# Tuning an antibody Fv against an Asp23/Gls24 family protein

The starting design was an antibody Fv modelled against an Asp23/Gls24 family envelope stress response protein from Coprothermobacter, possibly a single domain of it.

Target: MKIRIKAKAIAQYLSKVIKSCYGITSVPKSSLKDYASGLVGLYAYDEGVLVRIKDNVVYATVHVVVDPLSPIAAIVKNLRESLDYAFKKLLIKDYEVDVKIHVAKERA

Starting design: VH: QVQLQQSGPGLVKPSGTLSLTCAVSGASVNSVYWWSWVRQSPGRGLEWIGGIFLLEVTNYSPSLKSRVTMSVDQPKNQFSLHLTSVTAADTAVYYCARDNFGIDYWGQGTLVTVSS VL: DIQLTQSPSSLSVSVGDRVTITCRASQAIGDDLAWYQQKPGKAPKLLLYAASTLESGVPSRFSGSGSGTDFTLTISSLQPEDFATYYCQHDDPVQFFGGGTKVEIK

The two are predicted to dock like this:
């Protein structure tokens, strides 16, 4: 099935999804920009999410911040399940997700 | 077949609130599309107002952002536009729209006049 | 903000003529451009998206080209039903429309 959704819309939707996941404290305000390199497809960014589409496959990199005292493994499992459901809602079956976990600094 | 049917008053007083509703048939408002509003006037031509994607994501025109809200009534399969503090500059034909790689379905249009 | 400048603002043509309308973006927008046809009293109708992809049900005499900042809509042989106003549009994620080009009978 050919993808008919703009990479920016995917990024915006996934950003909303990750921000609502249990145990996610925040998403980093990234200085990451869309990469306009020689790759086929579109790079798109929204808070905590980088998306590109190549050969009808969606590649998403997701950055989230968690509390160091939280059950991180359970949070990540729930996050990945939520992302899988998000791609189902988007009618996208060919995707790969890379999750980058950032641990919040504890206050002194 | 997808059809967008608009409703709402065509006359609004200055400083009041413009409110329009778009009823969708043949598709769900909870589908992989932007549900959007666009207006058209002789002085400014076609102007995008904003849209909602999958009930979750909203984008608004920067020039209207402080005065505009949009909402979805999923049980009724409808989406709505609210524009506050209207002036004569808001007089236009308003269209609801379905958008993804271009607007493939438009409502019938509603002329909204802002007049005393 | 992105500005889309269409030219010409109007043109007078005859049935059978080749018509070319241009749309210029104030900055590079890739191929993220759509074209619409509008007749008086009607909502616009999508003709092309992604600069050159023809919408379903649109006659093949319509074609689009360009990327970056310069885009064209071409009608290879104008038909009587093609007299209308044409608009370009960019979307990412804020949308902008061109000012329109009125194609009228000579």
């Amino acid at each position: 099935m050919k993808i008919r959704i703009k990479a920016k819309a995917i990024a915006q939707y996934l950003s909303k999804v990750i921000k609502s996941c249990y145990g996610i404290t925040s998403v980093p305000k990234s200085s990451l920009k869309d990469y306009a390199s020689g790759l086929v497809g579109l790079y798109a960014y929204d808070e905590g999410v980088l998306v590109r589409i190549k050969d009808n496959v969606v590649y998403a990199t997701v950055h989230v911040v968690v509390d160091p005292l939280s059950p991180i493994a359970a949070i990540v499992k729930n996050l990945r399940e939520s992302l899988d459901y998000a791609f189902k809602k988007l009618l996208i079956k060919d995707y790969e997700v890379d999750v980058k976990i950032h641990v919040a600094k504890e206050r002194a | 077949q997808v059809q967008l049917q608009q409703s709402g008053p065509g006359l609004v007083k200055p400083s009041g609130t413009l409110s329009l509703t778009c009823a969708v048939s043949g598709a769900s408002v909870n589908s992989v599309y932007w549900w959007s509003w666009v207006r058209q006037s002789p002085g400014r031509g076609l102007e995008w107002i904003g849209g909602i994607f999958l009930l979750e994501v909203t984008n608004y025109s920067p020039s209207l952002k402080s005065r505009v809200t949009m909402s979805v009534d999923q049980p009724k399969n409808q989406f709505s536009l609210h524009l506050t503090s209207v002036t004569a500059a808001d007089t236009a034909v308003y269209y609801c729209a379905r958008d993804n790689f271009g607007i493939d379905y438009w409502g019938q249009g509603t002329l909204v006049t802002v007049s005393s | 903000d992105i500005q889309l400048t269409q030219s010409p603002s109007s043109l007078s043509v005859s049935v059978g003529d080749r018509v070319t309308i241009t749309c210029r973006a104030s900055q590079a927008i890739g191929d993220d451009l759509a074209w619409y046809q509008q007749k008086p009293g009607k909502a616009p109708k999508l003709l092309l998206y992604a600069a050159s992809t023809l919408e379903s049900g649109v006659p093949s005499r319509f074609s689009g080209s360009g990327s970056g900042t310069d885009f064209t809509l071409t009608i290879s042989s104008l038909q009587p039903e093609d007299f209308a106003t044409y608009y370009c549009q960019h979307d990412d994620p804020v949308q902008f429309f061109g000012g329109g080009t009125k194609v009228e009978i000579k």

All structures and effects described here were predicted by computer and judged at the interface, not measured. Numbering is sequential along each chain, and antibody residues are marked VH or VL.

In CDR-H1, VH Val32 rested on target Ile5, Leu90 and Leu91, VH Trp34 covered target Ala9 and Gln12, and VH Asn30 hydrogen-bonded to target Lys89. CDR-H2 gathered around target Tyr13, with VH Asn59 hydrogen-bonded to nearby target Gln12. CDR-H3 lay along the target loop from Arg4 to Lys6. VL Asp32 and VL Asp91 formed salt bridges with target Lys6, and VL Pro93 leaned on target Lys8.

Each mutant was built on, and compared with, the best design so far, called the template.

## VH N100Y

VH N100Y had a strongly negative predicted effect. VH Asn100, in CDR-H3, had hydrogen-bonded to the backbone of target Arg4, whereas the tyrosine mutant could not be placed reliably on the target. A rigid ring may be too bulky this close to the target's main chain.

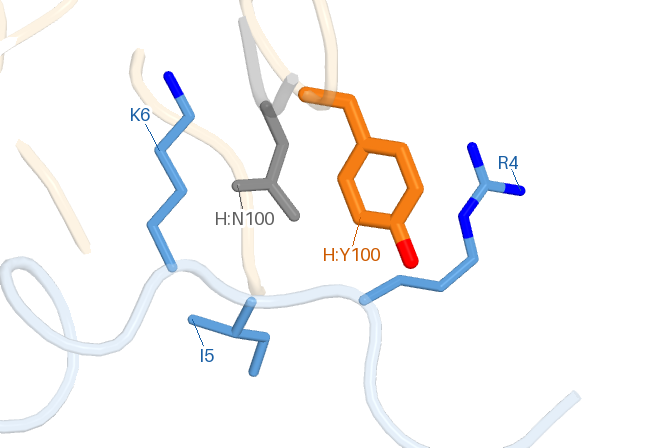
VH N100Y beside target Arg4, Ile5 and Lys6, with the old side chain gray, the new one orange and target residues blue. In every panel, a dashed line is a polar contact in that particular model; the text follows the consensus of the predictions, so the two can differ.

## VH L54P

The VH L54P mutant was predicted to bind better. In CDR-H2, leucine had touched target Tyr13 and Leu90, and proline kept only Tyr13. Its neighbor VH Leu55 gained contact with that tyrosine and a backbone hydrogen bond to target Lys16. Meanwhile VH Glu56 and VH Val57 left target Tyr13, and VH Asn30 lost its bond to target Lys89. Proline restricts the backbone and may have favored a better-fitting loop shape. This mutant became the template.

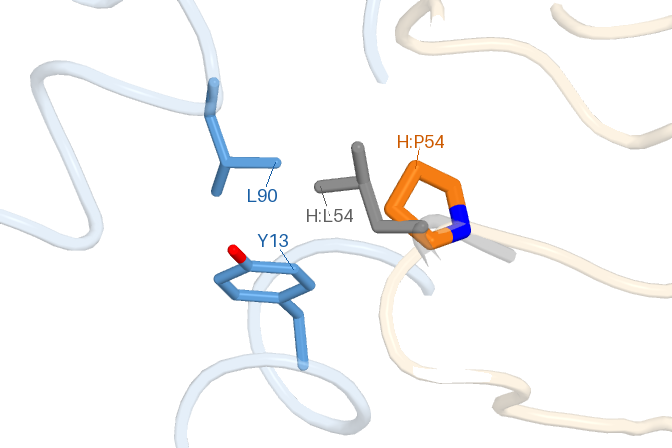
VH L54P with target Tyr13 and Leu90.

## VH N100Q

VH N100Q was predicted to stabilize the complex. Glutamine preserved the hydrogen bond to the target Arg4 backbone and also packed against that residue, while VH Val57 gained contact with target Lys16. One extra methylene probably added reach without the bulk of a ring. The substitution was carried forward.

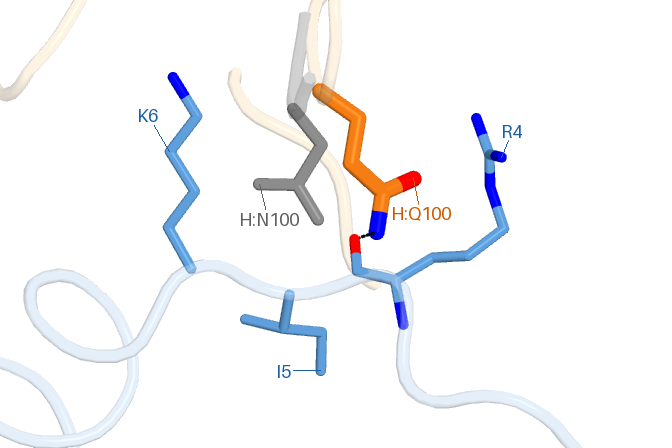
VH N100Q alongside target Arg4, Ile5 and Lys6.

## VH Q100E

Predicted binding was essentially unchanged by VH Q100E. Glutamate still lay against target Arg4 but lost the hydrogen bond to its backbone, as expected when a donor amide becomes a carboxylate. Attraction to this positively charged loop may have compensated, although no salt bridge appeared. The template kept glutamine.

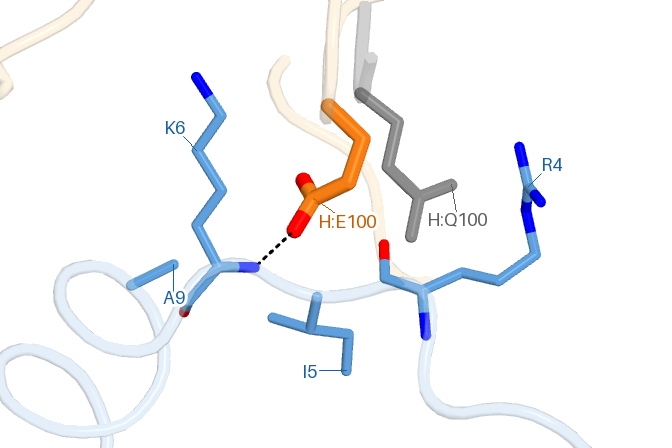
VH Q100E near target Arg4, Ile5, Lys6 and Ala9.

## VH E56F

With VH E56F, the Fv was predicted to bind much worse. Both residues made the same backbone hydrogen bond from CDR-H2 to target Lys16, so the contacts do not explain the drop. Possibly an acid suits the lysine's surroundings better than a hydrophobic ring does.

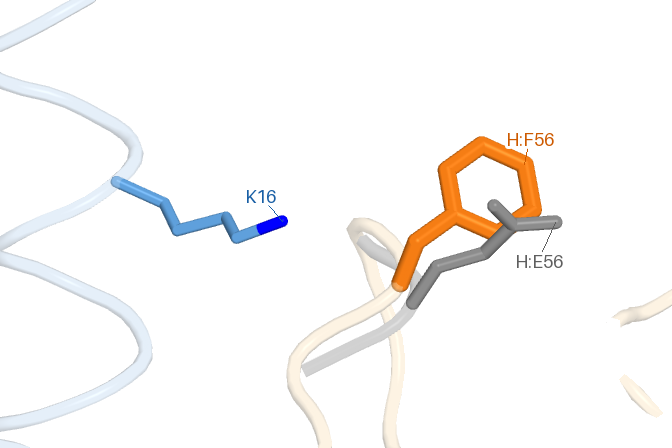
VH E56F next to target Lys16.

## VH W34K

VH W34K was predicted to destabilize the complex severely. The CDR-H1 tryptophan had covered target Ala9, and with lysine no dependable binding arrangement emerged. A broad ring suits the flat patch an alanine leaves on a helix, whereas lysine is narrow and brings positive charge to an already basic surface.

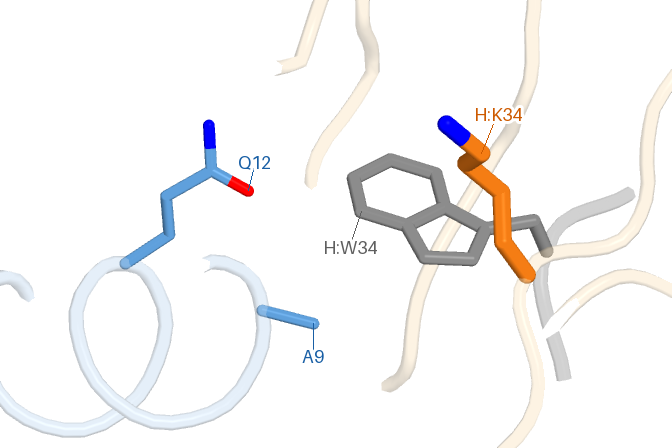
VH W34K facing target Ala9 and Gln12.

## VH L55I / VL Y49N

The predicted effect of VH L55I/VL Y49N was negative. Like leucine, VH Ile55 touched target Tyr13 and Lys16 and made the backbone hydrogen bond to the latter. In the framework, VL Tyr49 had grazed target Arg4, and asparagine made no lasting contact. The salt bridge from VL Asp32 to target Lys6 also disappeared. Neither substitution was tested alone, so the cost could not be assigned.

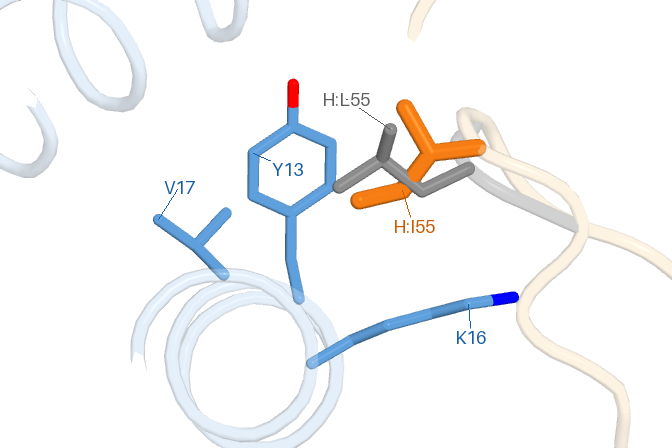
VH L55I with target Tyr13, Lys16 and Val17.

## VH F53L

VH F53L was predicted to bind far worse than the template. The CDR-H2 phenylalanine had spanned target Ala9, Tyr13 and Leu90, and the leucine mutant gave no trustworthy model of the complex. Leucine is also hydrophobic, so the ring's size and flat shape probably mattered.

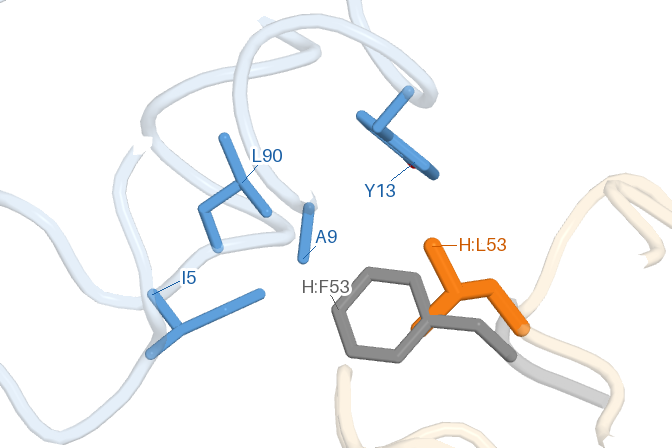
VH F53L among target Ile5, Ala9, Tyr13 and Leu90.

## VL D91E

VL D91E, in CDR-L3, was predicted to be about neutral. Glutamate reproduced both the backbone hydrogen bond and the salt bridge to target Lys6, whose flexible side chain could presumably meet an acid of either length. Aspartate stayed in the template.

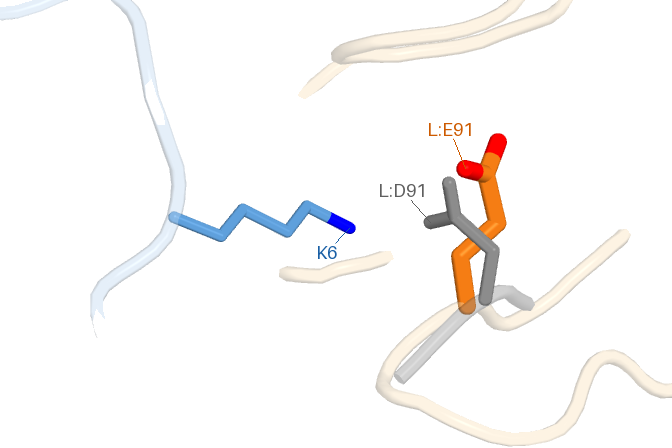
VL D91E beside target Lys6.

## VH V32P / VH F101G

Together, VH V32P/F101G had a positive predicted effect. VH Val32 had by now been touching only target Ile5 and Leu90, and proline reached target Leu91 as well. VH Phe101 had lain against target Arg4 and Lys6, which glycine merely brushed.

Around target Arg4, VL Tyr49 gained packing, and VH Gln100 switched to hydrogen bonding through its own backbone. VH Phe53 lost target Ala9, and VL Asp91 lost its salt bridge to target Lys6. Proline may have fitted the hydrophobic patch more closely while glycine let CDR-H3 resettle, but their contributions were not separated. Both entered the template.

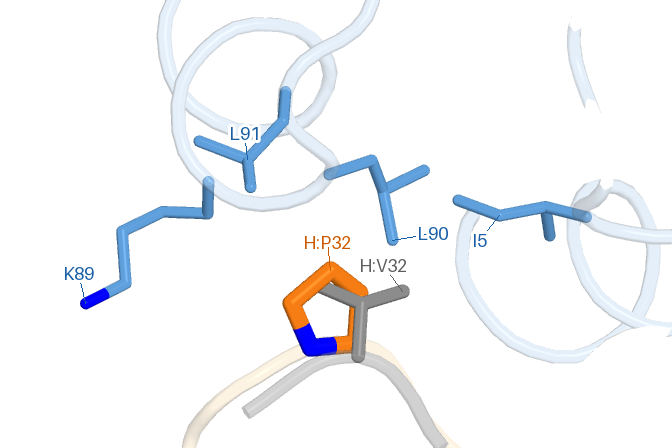
VH V32P with target Ile5, Lys89, Leu90 and Leu91.

## VL D32Q / VL P93Q

VL D32Q/P93Q made little difference to predicted binding. In CDR-L1, VL Gln32 gave up the aspartate's salt bridge and most of its contact with target Lys6. VL Gln93 kept the proline's contact with target Lys8 and added a hydrogen bond to target Gln12, while VH Phe53 reached target Ile5. Gains and losses may have cancelled, and neither substitution was kept.

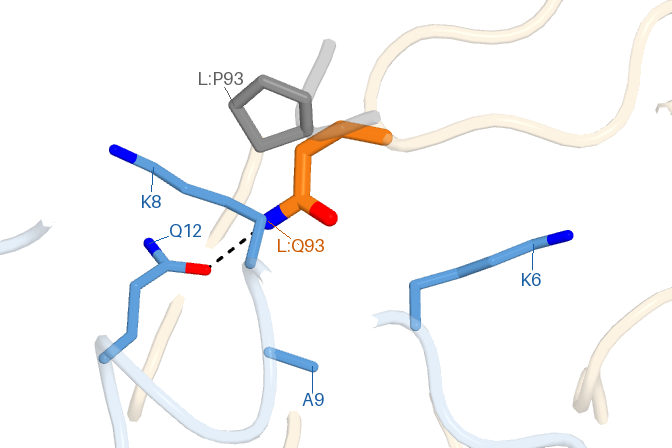
VL P93Q near target Lys6, Lys8, Ala9 and Gln12.

## VH P54F

A large negative effect was predicted for VH P54F. Proline had touched only target Tyr13, whereas phenylalanine also reached target Lys89 and Leu90, and VH Phe53 gained target Ile5 and Ala9. However, VH Leu55 lost its packing on target Tyr13 and its backbone bond to target Lys16, the very contacts that had arrived with proline. Loop shape apparently counted for more than added hydrophobic contact.

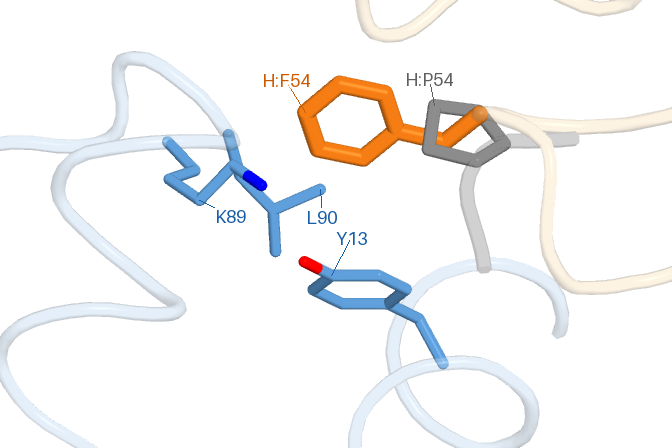
VH P54F with target Tyr13, Lys89 and Leu90.

## VH F53L on the updated template

Tried again, VH F53L was predicted to destabilize the complex greatly. Phenylalanine had bridged target Tyr13 and Leu90, but leucine reached only the tyrosine, and VH Pro54 lost its own contact there. The ring seemed both to link two parts of the target and to support its neighbor.

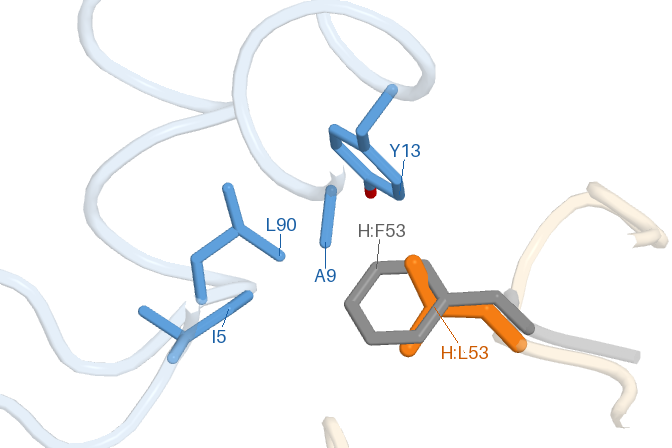
VH F53L in the updated template, with target Ile5, Ala9, Tyr13 and Leu90.

## VH T58I

VH T58I had no appreciable predicted effect. This CDR-H2 threonine had only skimmed target Gln12, and isoleucine made no consistent contact, suggesting that the position lay outside the working interface. Threonine was retained.

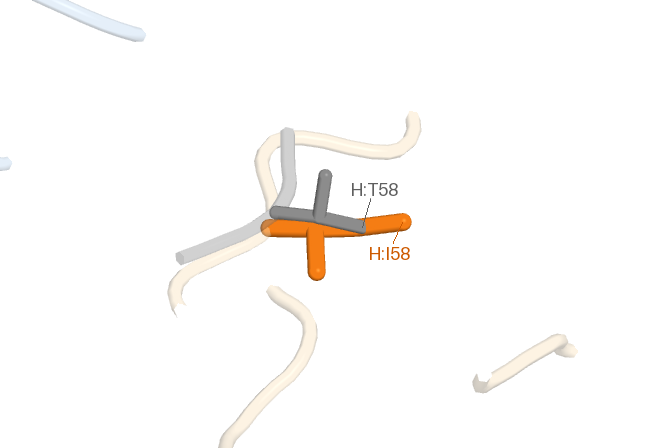
VH T58I, with no target residue close enough to draw.

## VH P32V / VH Q100E

The VH P32V/Q100E mutant was predicted to bind worse. Restoring VH Val32 kept target Ile5 and Leu90 but gave up Leu91. VH Glu100 maintained the packing and backbone hydrogen bond at target Arg4 but lost the glutamine's contact with target Ile5. Since VH Q100E had been neutral earlier, losing proline was the likelier cause, although that comparison used a different template.

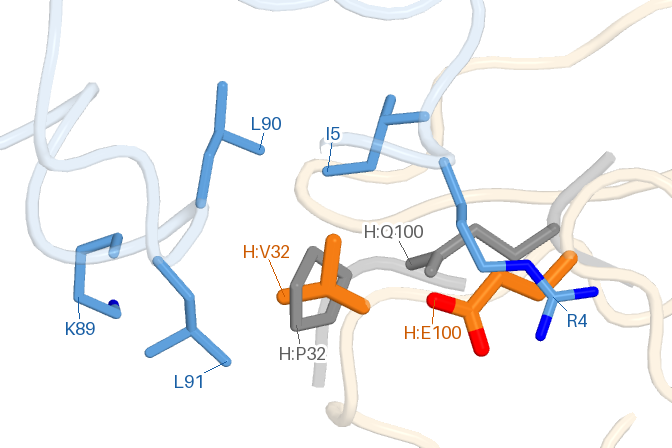
VH P32V/Q100E with target Arg4, Ile5, Lys89, Leu90 and Leu91.

## VL Y49T

VL Y49T was predicted to bind about as well as the template. Tyrosine had packed against target Arg4, and the shorter threonine scarcely reached it, so this framework contact probably contributed little. The template was unchanged.

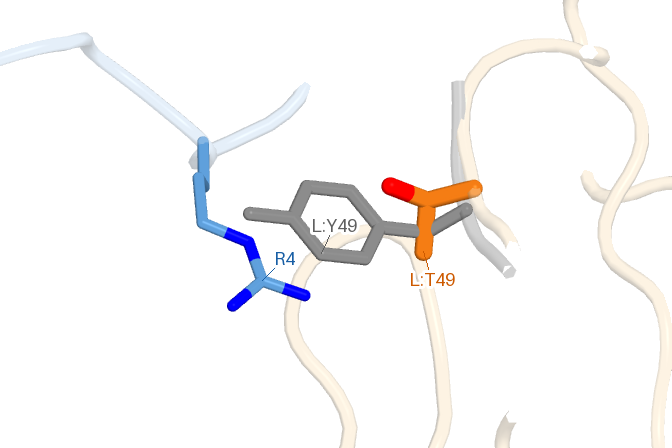
VL Y49T near target Arg4.

## VH N59Y

For VH N59Y, the predicted effect was sharply negative. Like asparagine, tyrosine hydrogen-bonded to target Gln12, and it added packing there, while VH Phe53 gained target Ile5. Yet VH Glu56 lost its backbone bond to target Lys16. The larger side chain may have nudged CDR-H2 out of position along the helix.

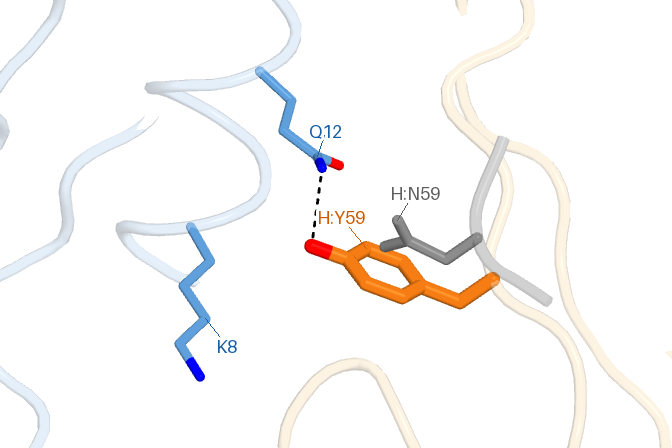
VH N59Y with target Lys8 and Gln12.

## VH V57A

VH V57A was predicted to destabilize the complex substantially. Valine had sat against target Gln12 and Lys16, and alanine kept only the lysine. VH Leu55 and VH Glu56 both lost their backbone bonds to target Lys16. VH Phe53 regained target Ala9 and VL Asp91 its salt bridge to target Lys6, but these did not compensate. The branched valine probably braced CDR-H2 against the helix.

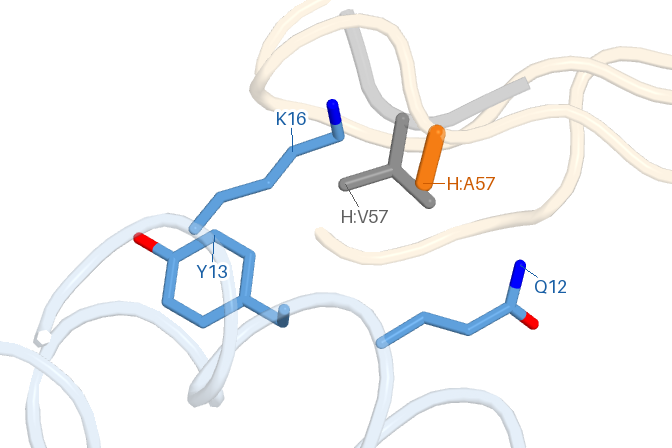
VH V57A beside target Gln12, Tyr13 and Lys16.

## The resulting design

The best design carried VH V32P/L54P/N100Q/F101G and an unchanged VL. It was predicted to bind much better than the starting Fv, with a confidently modelled interface.

Final design: VH: QVQLQQSGPGLVKPSGTLSLTCAVSGASVNSPYWWSWVRQSPGRGLEWIGGIFPLEVTNYSPSLKSRVTMSVDQPKNQFSLHLTSVTAADTAVYYCARDQGGIDYWGQGTLVTVSS VL: DIQLTQSPSSLSVSVGDRVTITCRASQAIGDDLAWYQQKPGKAPKLLLYAASTLESGVPSRFSGSGSGTDFTLTISSLQPEDFATYYCQHDDPVQFFGGGTKVEIK

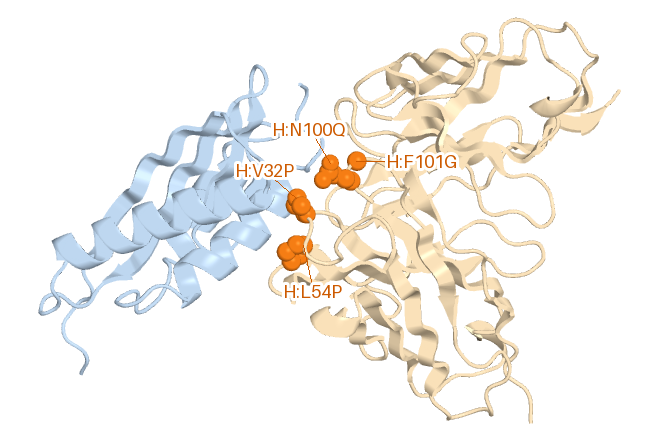
The whole final complex, with the target pale blue, the Fv pale orange and side chains that differ from the start as orange spheres.

## What this target wants from a binder

The predictions favored a well-seated CDR-H2 along target Gln12, Tyr13 and Lys16. That meant an aromatic ring at VH 53, proline at VH 54, glutamate over phenylalanine at VH 56, valine over alanine at VH 57 and a small amide at VH 59. Several of the largest losses coincided with broken backbone hydrogen bonds to target Lys16, even when other contacts were gained.

In CDR-H1, the models preferred tryptophan over lysine at VH 34, above target Ala9, and probably proline at VH 32, against target Ile5, Leu90 and Leu91. Beside target Arg4, they favored a slender polar side chain at VH 100, either glutamine or glutamate, and accommodated glycine at VH 101. VH 58, VL 49 and VL 91 tolerated the single substitutions tried.

The predictions argued against shrinking VH Phe53, VH Trp34 or VH Val57, and against placing aromatic rings at VH 54, 56, 59 or 100.